The target is a peptidase A2 domain-containing protein: MGTFRYPIVVYDPEGKNKREIQALVDTGATYTWIPRPILEDLGYRPSFKQRLRLADGNIIVRDGCEAVVEIDGARRTTVVIFGDPDSEALLGAVTLEQFSLAPDPVTKRLIPVEALLMGFLNRPS

The starting nanobody, numbered sequentially like the target, is: QVQLVETGGGLVQPGGSLRLSCAASGFLFSYTVMGWARQVPGKGLEWVSRITLLGRTSYQDSVKGRFTISRDNAKSTVYLQMNSLKPEDTAVYYCAKDLFPDLISGDLWGQGTQVTVSS

Predicted starting complex, target first:
Amino acid sequence: MGTFRYPIVVYDPEGKNKREIQALVDTGATYTWIPRPILEDLGYRPSFKQRLRLADGNIIVRDGCEAVVEIDGARRTTVVIFGDPDSEALLGAVTLEQFSLAPDPVTKRLIPVEALLMGFLNRPS
Amino acid sequence: QVQLVETGGGLVQPGGSLRLSCAASGFLFSYTVMGWARQVPGKGLEWVSRITLLGRTSYQDSVKGRFTISRDNAKSTVYLQMNSLKPEDTAVYYCAKDLFPDLISGDLWGQGTQVTVSS
Repeated sequence: MGTFRYPIVVYDPEGKNKREIQALVDTGATYTWIPRPILEDLGYRPSFKQRLRLADGNIIVRDGCEAVVEIDGARRTTVVIFGDPDSEALLGAVTLEQFSLAPDPVTKRLIPVEALLMGFLNRPS
Repeated sequence: QVQLVETGGGLVQPGGSLRLSCAASGFLFSYTVMGWARQVPGKGLEWVSRITLLGRTSYQDSVKGRFTISRDNAKSTVYLQMNSLKPEDTAVYYCAKDLFPDLISGDLWGQGTQVTVSS
């Protein structure tokens, strides 16, 4: 499946301030990644360390926290990993499942899981 | 199907205690913020308490020190221990998915359980 970018909103912990960012949709990433400066500017601080297995099999340790994220008007608290300052934001599998969203490989958009299943079941194979 | 079912309400005297339970199904409970809100007679719905996926808790000022929210991910259940109950705590208590303090309504709500604090 190809990757595409999707707008998400990240709120500060109190819901006062926000940043709209483009996140690369990446179901191969377990957790959502947000560049550290974005999280710190919103007032987030690391609250745990997460062991992560990279595609090459290497294990790294990164800071993580819970952050408030909005996608298509729905707001949820999700686990995020503090990414390097120059990195892309990634929208990971756990966050997508929390929002009941899946990437549609035809339109390259996020759609509700129920809508995706109905569409695929109704198409000729 | 997403479902939230509250239990544990009832009649209690001032100063008494109750423990509310909310059984959840149909979503990834371990990665979901859960909360309690209450509908006070003659007033709007108000936020009571919230617990995050990492177990951080927060409370409305009027219940701090008296109420304790907790969760059991193995049972997909969130709890509200209510101690030192007062007549002003009389309300229908709702369990809510994805509840935020600045939003009274969350993503989904249970049917509610009545708590009545009266002599």

The site spans strands and a helical patch. CDR1 of the nanobody lies against target V94, E97 and Q98 on the helix and reaches T77 on a strand. CDR2 covers target F48, E66, T77 and V79, a partly hydrophobic strand surface with an acid in it. CDR3 meets target V68 and the basic pair R75 and R76. The structures, and each verdict on whether binding rises, falls or holds, are computed rather than measured.

Each step makes substitutions in the parent, the best nanobody so far; their contact partners are always target residues.

## Step 1: T52→K/F100→S

In CDR2, T52 hydrogen-bonds to target E66, while F100 in CDR3 rests on V68, R75 and R76. The predicted effect is a looser hold on the target. No reliable pose emerges. Serine probably gives up the ring's packing and lysine may not fit, but the two effects cannot be separated.

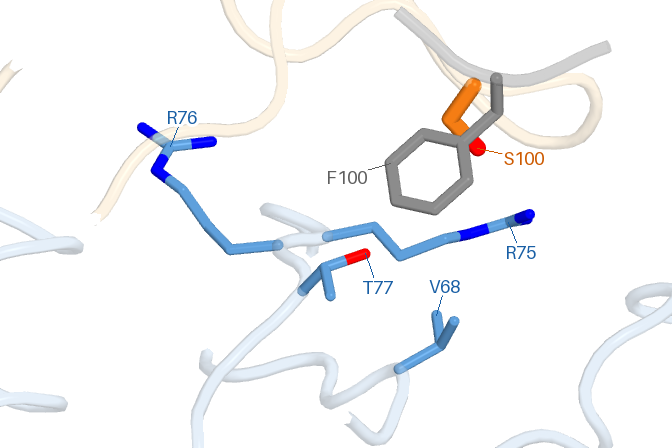
F100→S laid onto the parent's pose, with the old side chain gray, the new one orange and target V68, R75, R76 and T77 blue. The close-ups each come from a single predicted structure, whose polar contacts are dashed; the description keeps to bonds found in a majority of the models.

## Step 2: R56→Y

R56 in CDR2 forms a salt bridge with target E66. With tyrosine there, the nanobody is expected to bind worse. The variant cannot be placed with confidence; losing a positive charge beside the acid is a plausible cause.

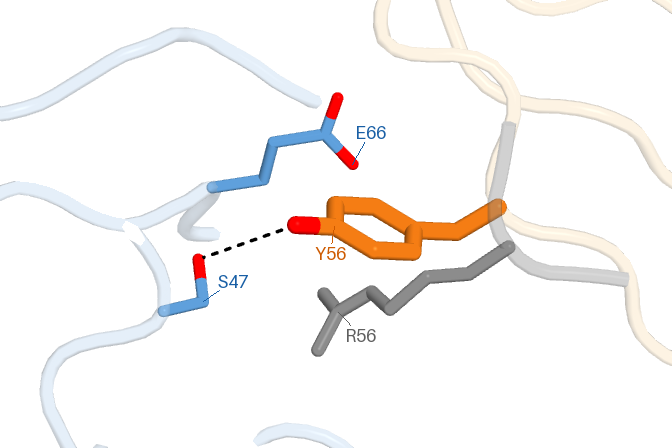
R56→Y beside target S47 and E66.

## Step 3: Y31→I/R56→K

Y31 in CDR1 lies against target V94 and Q98, with a backbone hydrogen bond to Q98, and R56 pairs with E66. The computed outcome is a large improvement in engagement, and this variant becomes the parent. I31 keeps the backbone bond and contacts E97 and Q98, while K56 only grazes E66. Isoleucine may fit the helix better, though this step isolates neither substitution.

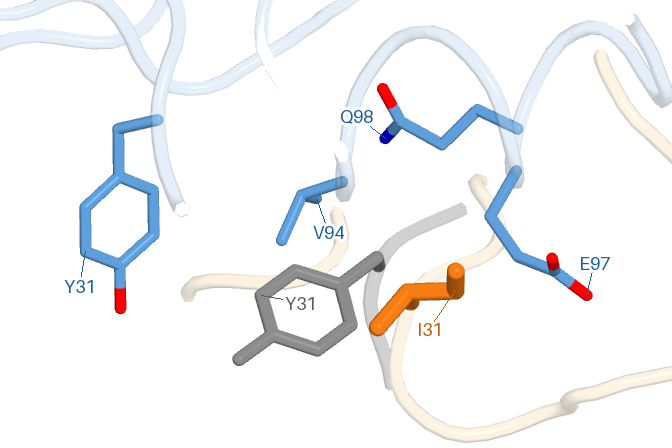
Nanobody Y31→I with target V94, E97, Q98 and the target's own Y31.

## Step 4: L28→T

L28 in CDR1 leans on target E97. By the prediction, threonine likely enhances binding, and it is carried forward. T28 keeps the contact and adds a hydrogen bond to E97, while nanobody L53 gains packing against V79. A hydroxyl seems a better neighbour for the carboxylate than leucine's hydrocarbon.

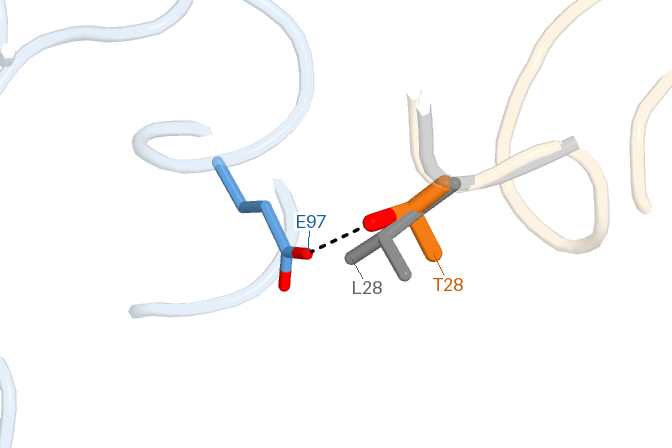
L28→T beside target E97.

## Step 5: I31→D

In this parent, I31 touches target V94, E97 and Q98. The modelled outcome is a large loss of binding, with no dependable pose. Aspartate presumably removes hydrophobic packing while bringing a negative charge close to E97.

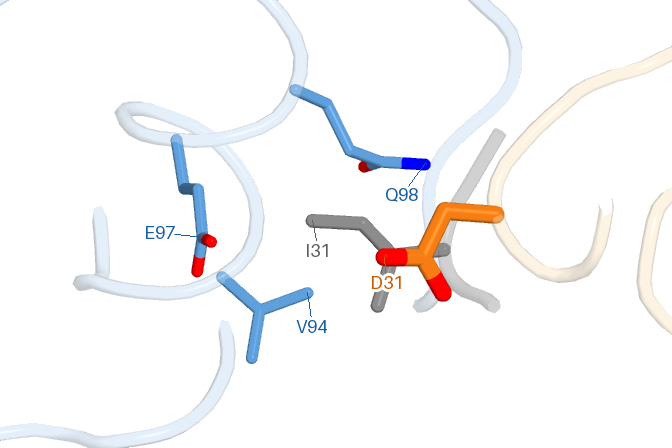
I31→D with target V94, E97 and Q98.

## Step 6: T28→A/D98→E

T28 hydrogen-bonds to target E97, and D98 in CDR3 forms a salt bridge with R76. The variant is predicted to lose much affinity. A28 hardly reaches E97, and E98 lies against R76 without the bridge. Either loss could matter; the second suggests that an acid here needs the proper length as well as the charge.

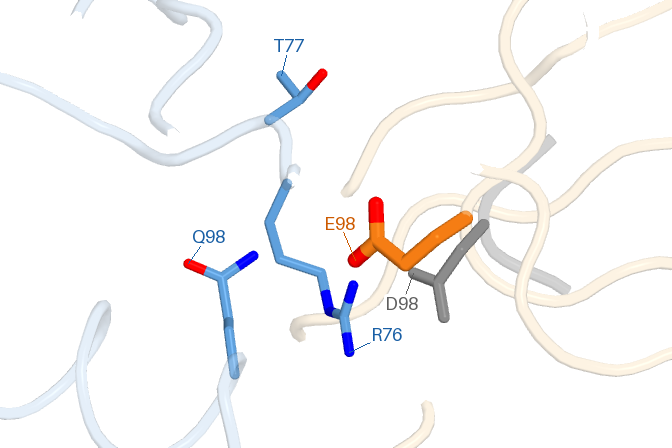
Nanobody D98→E with target R76, T77 and Q98.

## Step 7: K97→D

K97 in CDR3 sits close to target R76, a like charge. Reversing its charge makes the computed hold far looser. D97 scarcely meets R76, and although nanobody D98 gains a hydrogen bond to the T77 backbone, T28 loses its packing on E97. These contacts do not explain so large a drop; perhaps the lysine helps organize its own acid-rich loop.

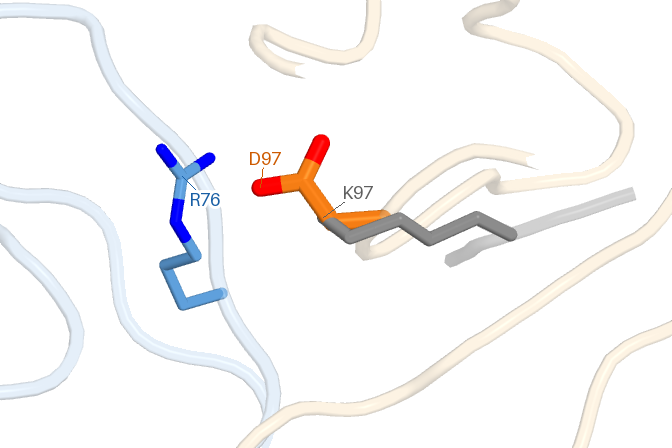
K97→D beside target R76.

## Step 8: R50→N

R50 in CDR2 hydrogen-bonds to target T77. If it becomes asparagine, the nanobody is predicted to bind worse. N50 finds no lasting contact and the pose moves, with nanobody L53 now against T77. Asparagine is probably too short to span the gap.

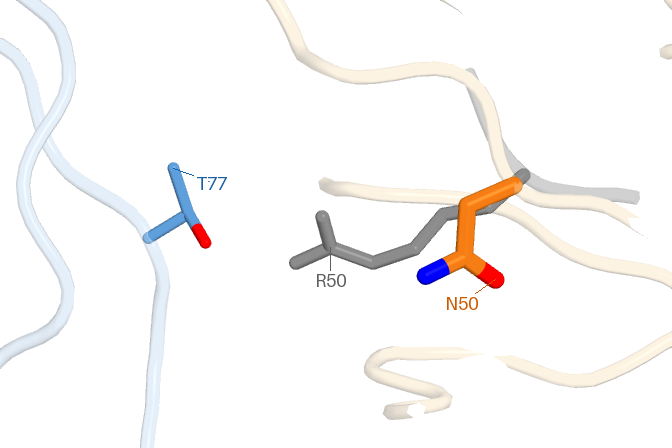
R50→N beside target T77.

## Step 9: I31→Y

This returns the starting tyrosine to where I31 contacts target V94, E97 and Q98. The modelled result for engagement is a loss. Y31 keeps the backbone bond but no longer packs against Q98. Made alone, the substitution suggests that isoleucine suits this helix better than a bulky ring does.

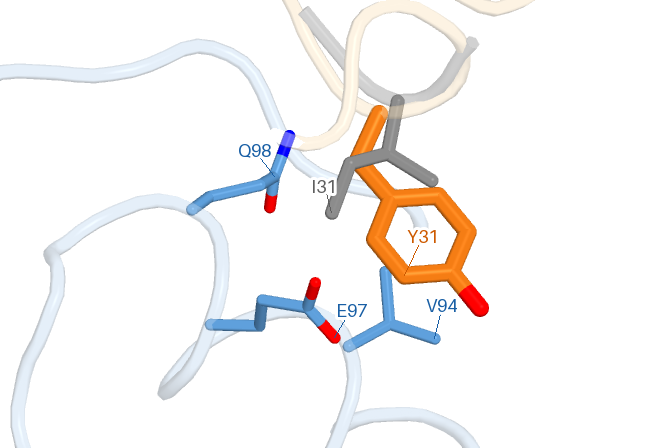
I31→Y with target V94, E97 and Q98.

## Step 10: L54→F/D98→R

L54 in CDR2 nestles among target F48, E66 and V79, with a backbone hydrogen bond to E66, and D98 pairs with R76. The prediction is that the two substitutions likely diminish binding greatly. No trustworthy pose remains. An arginine facing R76 should be repelled, and phenylalanine may add crowding.

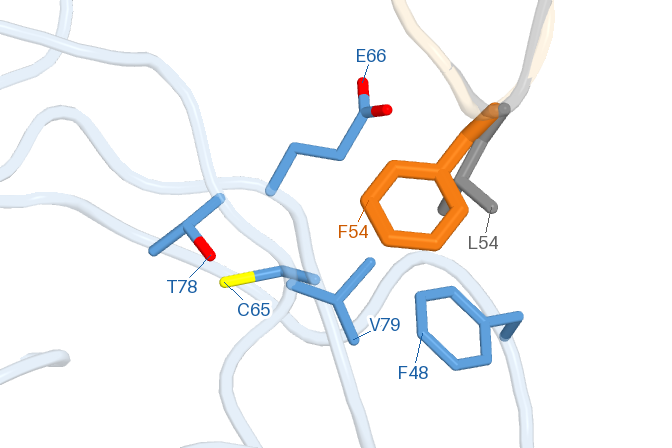
L54→F laid onto the parent's pose, near target F48, E66 and V79.

## Step 11: T28→A/D107→Y

T28 bonds to target E97, while D107 in CDR3 only brushes R76 in this parent. The computed outcome is a loss of binding. In a shifted pose, A28 touches E97 without a hydrogen bond and Y107 has no stable partner. The missing hydroxyl and the missing charge may both contribute.

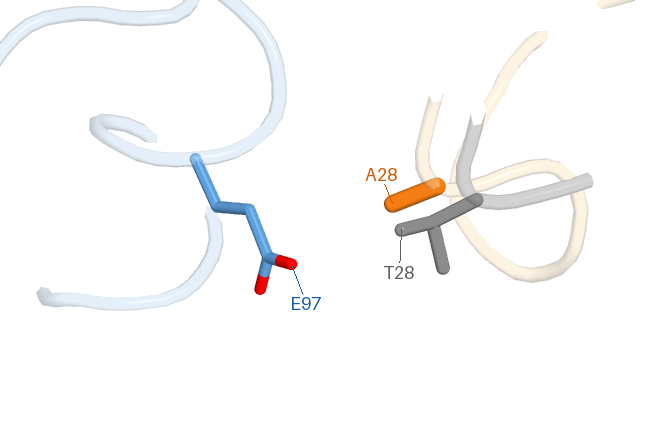
T28→A beside target E97.

## Step 12: V33→T/I104→S

V33 in CDR1 and I104 in CDR3 make only glancing contact, with target T77 and R75 respectively. The variant is expected to gain affinity and becomes the parent. T33 remains marginal, but S104 hydrogen-bonds to R75. Nanobody T52 gains packing against T77, and L53 against E66 and T77, while T28 loses its packing on E97. The new bond and the closer CDR2 fit may explain the gain, though neither substitution can be credited alone.

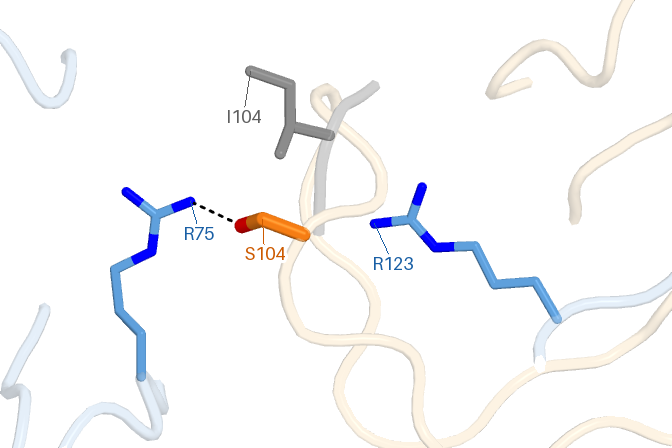
I104→S with target R75 and R123.

## Step 13: T52→K/L103→Y

T52 now sits against target E66 and T77, hydrogen-bonded to the former; L103 in CDR3 has no consistent contact. The predicted hold is far looser, and the pose is uncertain. Both variants carrying K52 fare poorly, hinting that lysine is too long here despite the nearby acid, but each includes another substitution.

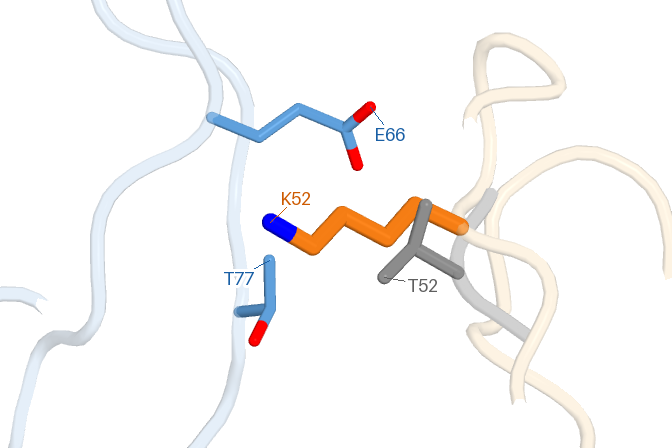
T52→K with target E66 and T77.

## Step 14: T28→V/I31→V

T28 offers its hydroxyl to target E97, and I31 covers V94, E97 and Q98. With valine at both, the nanobody is modelled to bind worse. V28 touches E97 without bonding, V31 no longer packs against E97, and nanobody L53 loses its packing on E66 and T77. Valine seems to lack the polarity for one position and the reach for the other.

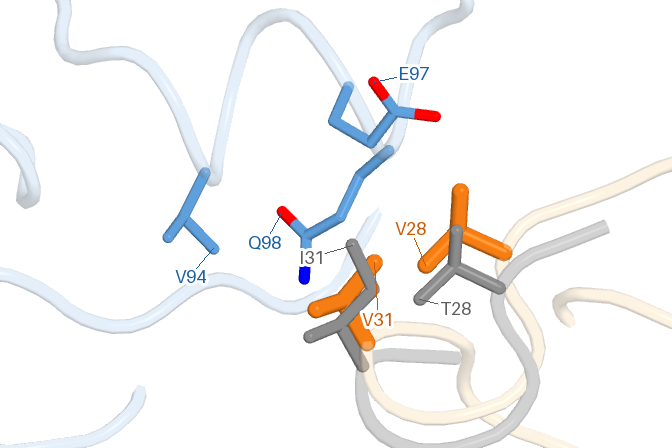
T28→V/I31→V with target V94, E97 and Q98.

## Step 15: I31→Y/F100→G

I31 lies on the target helix, and F100 on V68, R75 and R76. The predicted outcome for engagement is a large loss, without a credible pose. Tyrosine at 31 is already unfavorable in step 9, and glycine probably compounds this by removing the ring at 100 and loosening CDR3.

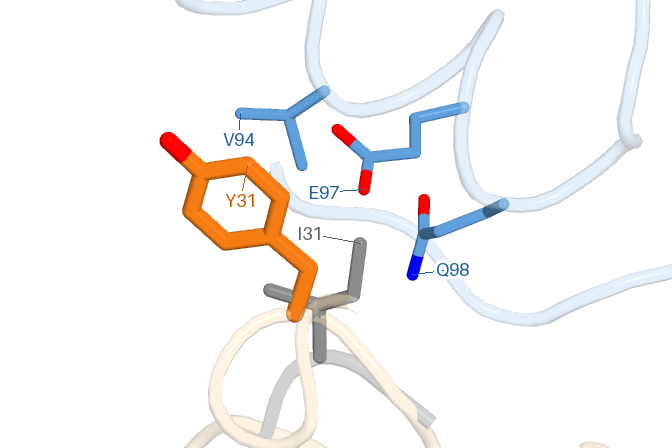
I31→Y beside target V94, E97 and Q98.

## Step 16: D107→W

In the current parent, D107 forms a salt bridge with target R76. As computed, tryptophan likely weakens binding sharply. W107 makes no persistent contact, so the substitution appears to trade a charge pair for unused bulk.

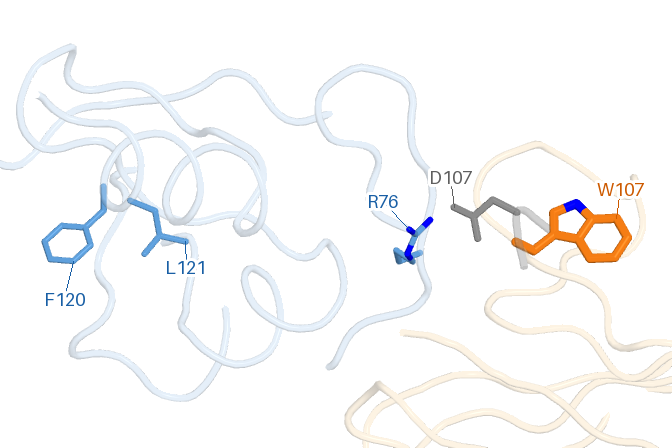
D107→W with target R76, F120 and L121.

## Step 17: G106→Y/D107→V

G106 in CDR3 has no regular partner, while D107 bridges to target R76. The expected outcome is a loss of binding. Y106 finds no partner either, and V107 only skims R76. As with tryptophan, the missing carboxylate is a likely cause.

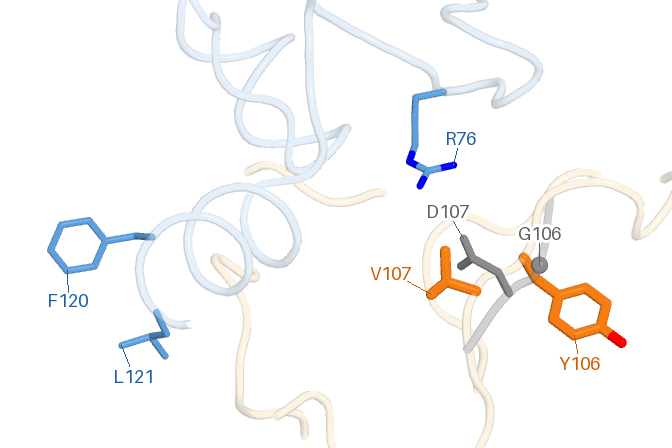
G106→Y/D107→V with target R76, F120 and L121.

## Step 18: L54→W/D102→Q

L54 contacts target F48, E66 and V79, and D102 in CDR3 forms a salt bridge with R75. This variant is predicted to lose a great deal of affinity. W54 keeps leucine's partners, but Q102 hardly meets R75. The pose moves: nanobody T28 regains packing on E97, while T52 loses it on T77, and L53 on E66 and T77. The broken bridge, displacement by the larger ring, or both may be responsible.

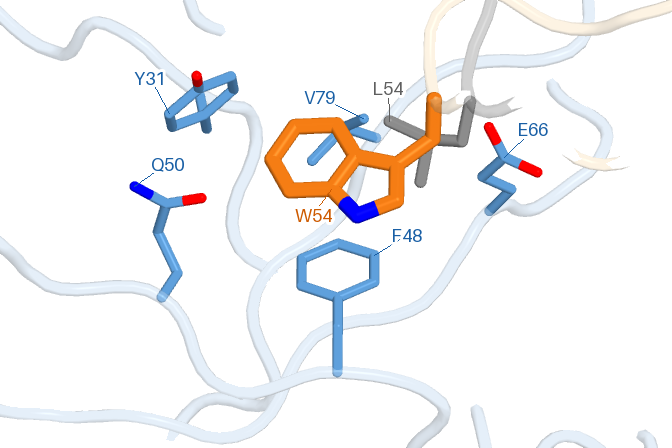
L54→W near target F48, E66 and V79.

## The final design

The best of the series is the step 12 variant, carrying L28→T/Y31→I/V33→T/R56→K/I104→S: QVQLVETGGGLVQPGGSLRLSCAASGFTFSITTMGWARQVPGKGLEWVSRITLLGKTSYQDSVKGRFTISRDNAKSTVYLQMNSLKPEDTAVYYCAKDLFPDLSSGDLWGQGTQVTVSS

It is predicted to bind far better than the start, through a confidently modelled interface. Here nanobody K56 hydrogen-bonds to target S47, and nanobody S105 to the backbone of target R75.

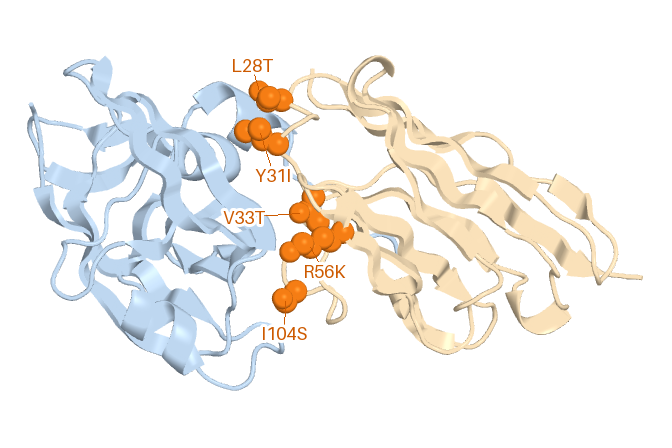
The final complex, with the target pale blue, the nanobody pale orange and side chains that differ from the start as orange spheres.

Against the target helix, the predictions favor a small hydrogen-bond donor at nanobody position 28, facing E97, and isoleucine at 31 over tyrosine or aspartate. In CDR2 they favor a long R50 reaching target T77, a compact T52 bonded to E66, leucines at 53 and 54 over the hydrophobic strand surface, and probably a positive residue at 56.

Around target R75 and R76, they favor a CDR3 with aspartates at 98, 102 and 107, an aromatic ring at 100 and a small hydroxyl residue at 104, although most of these preferences rest on paired substitutions. They disfavor removing those acids, adding bulk at 52 or 54, and turning nanobody K97 into aspartate, however inviting the nearby arginine makes it look.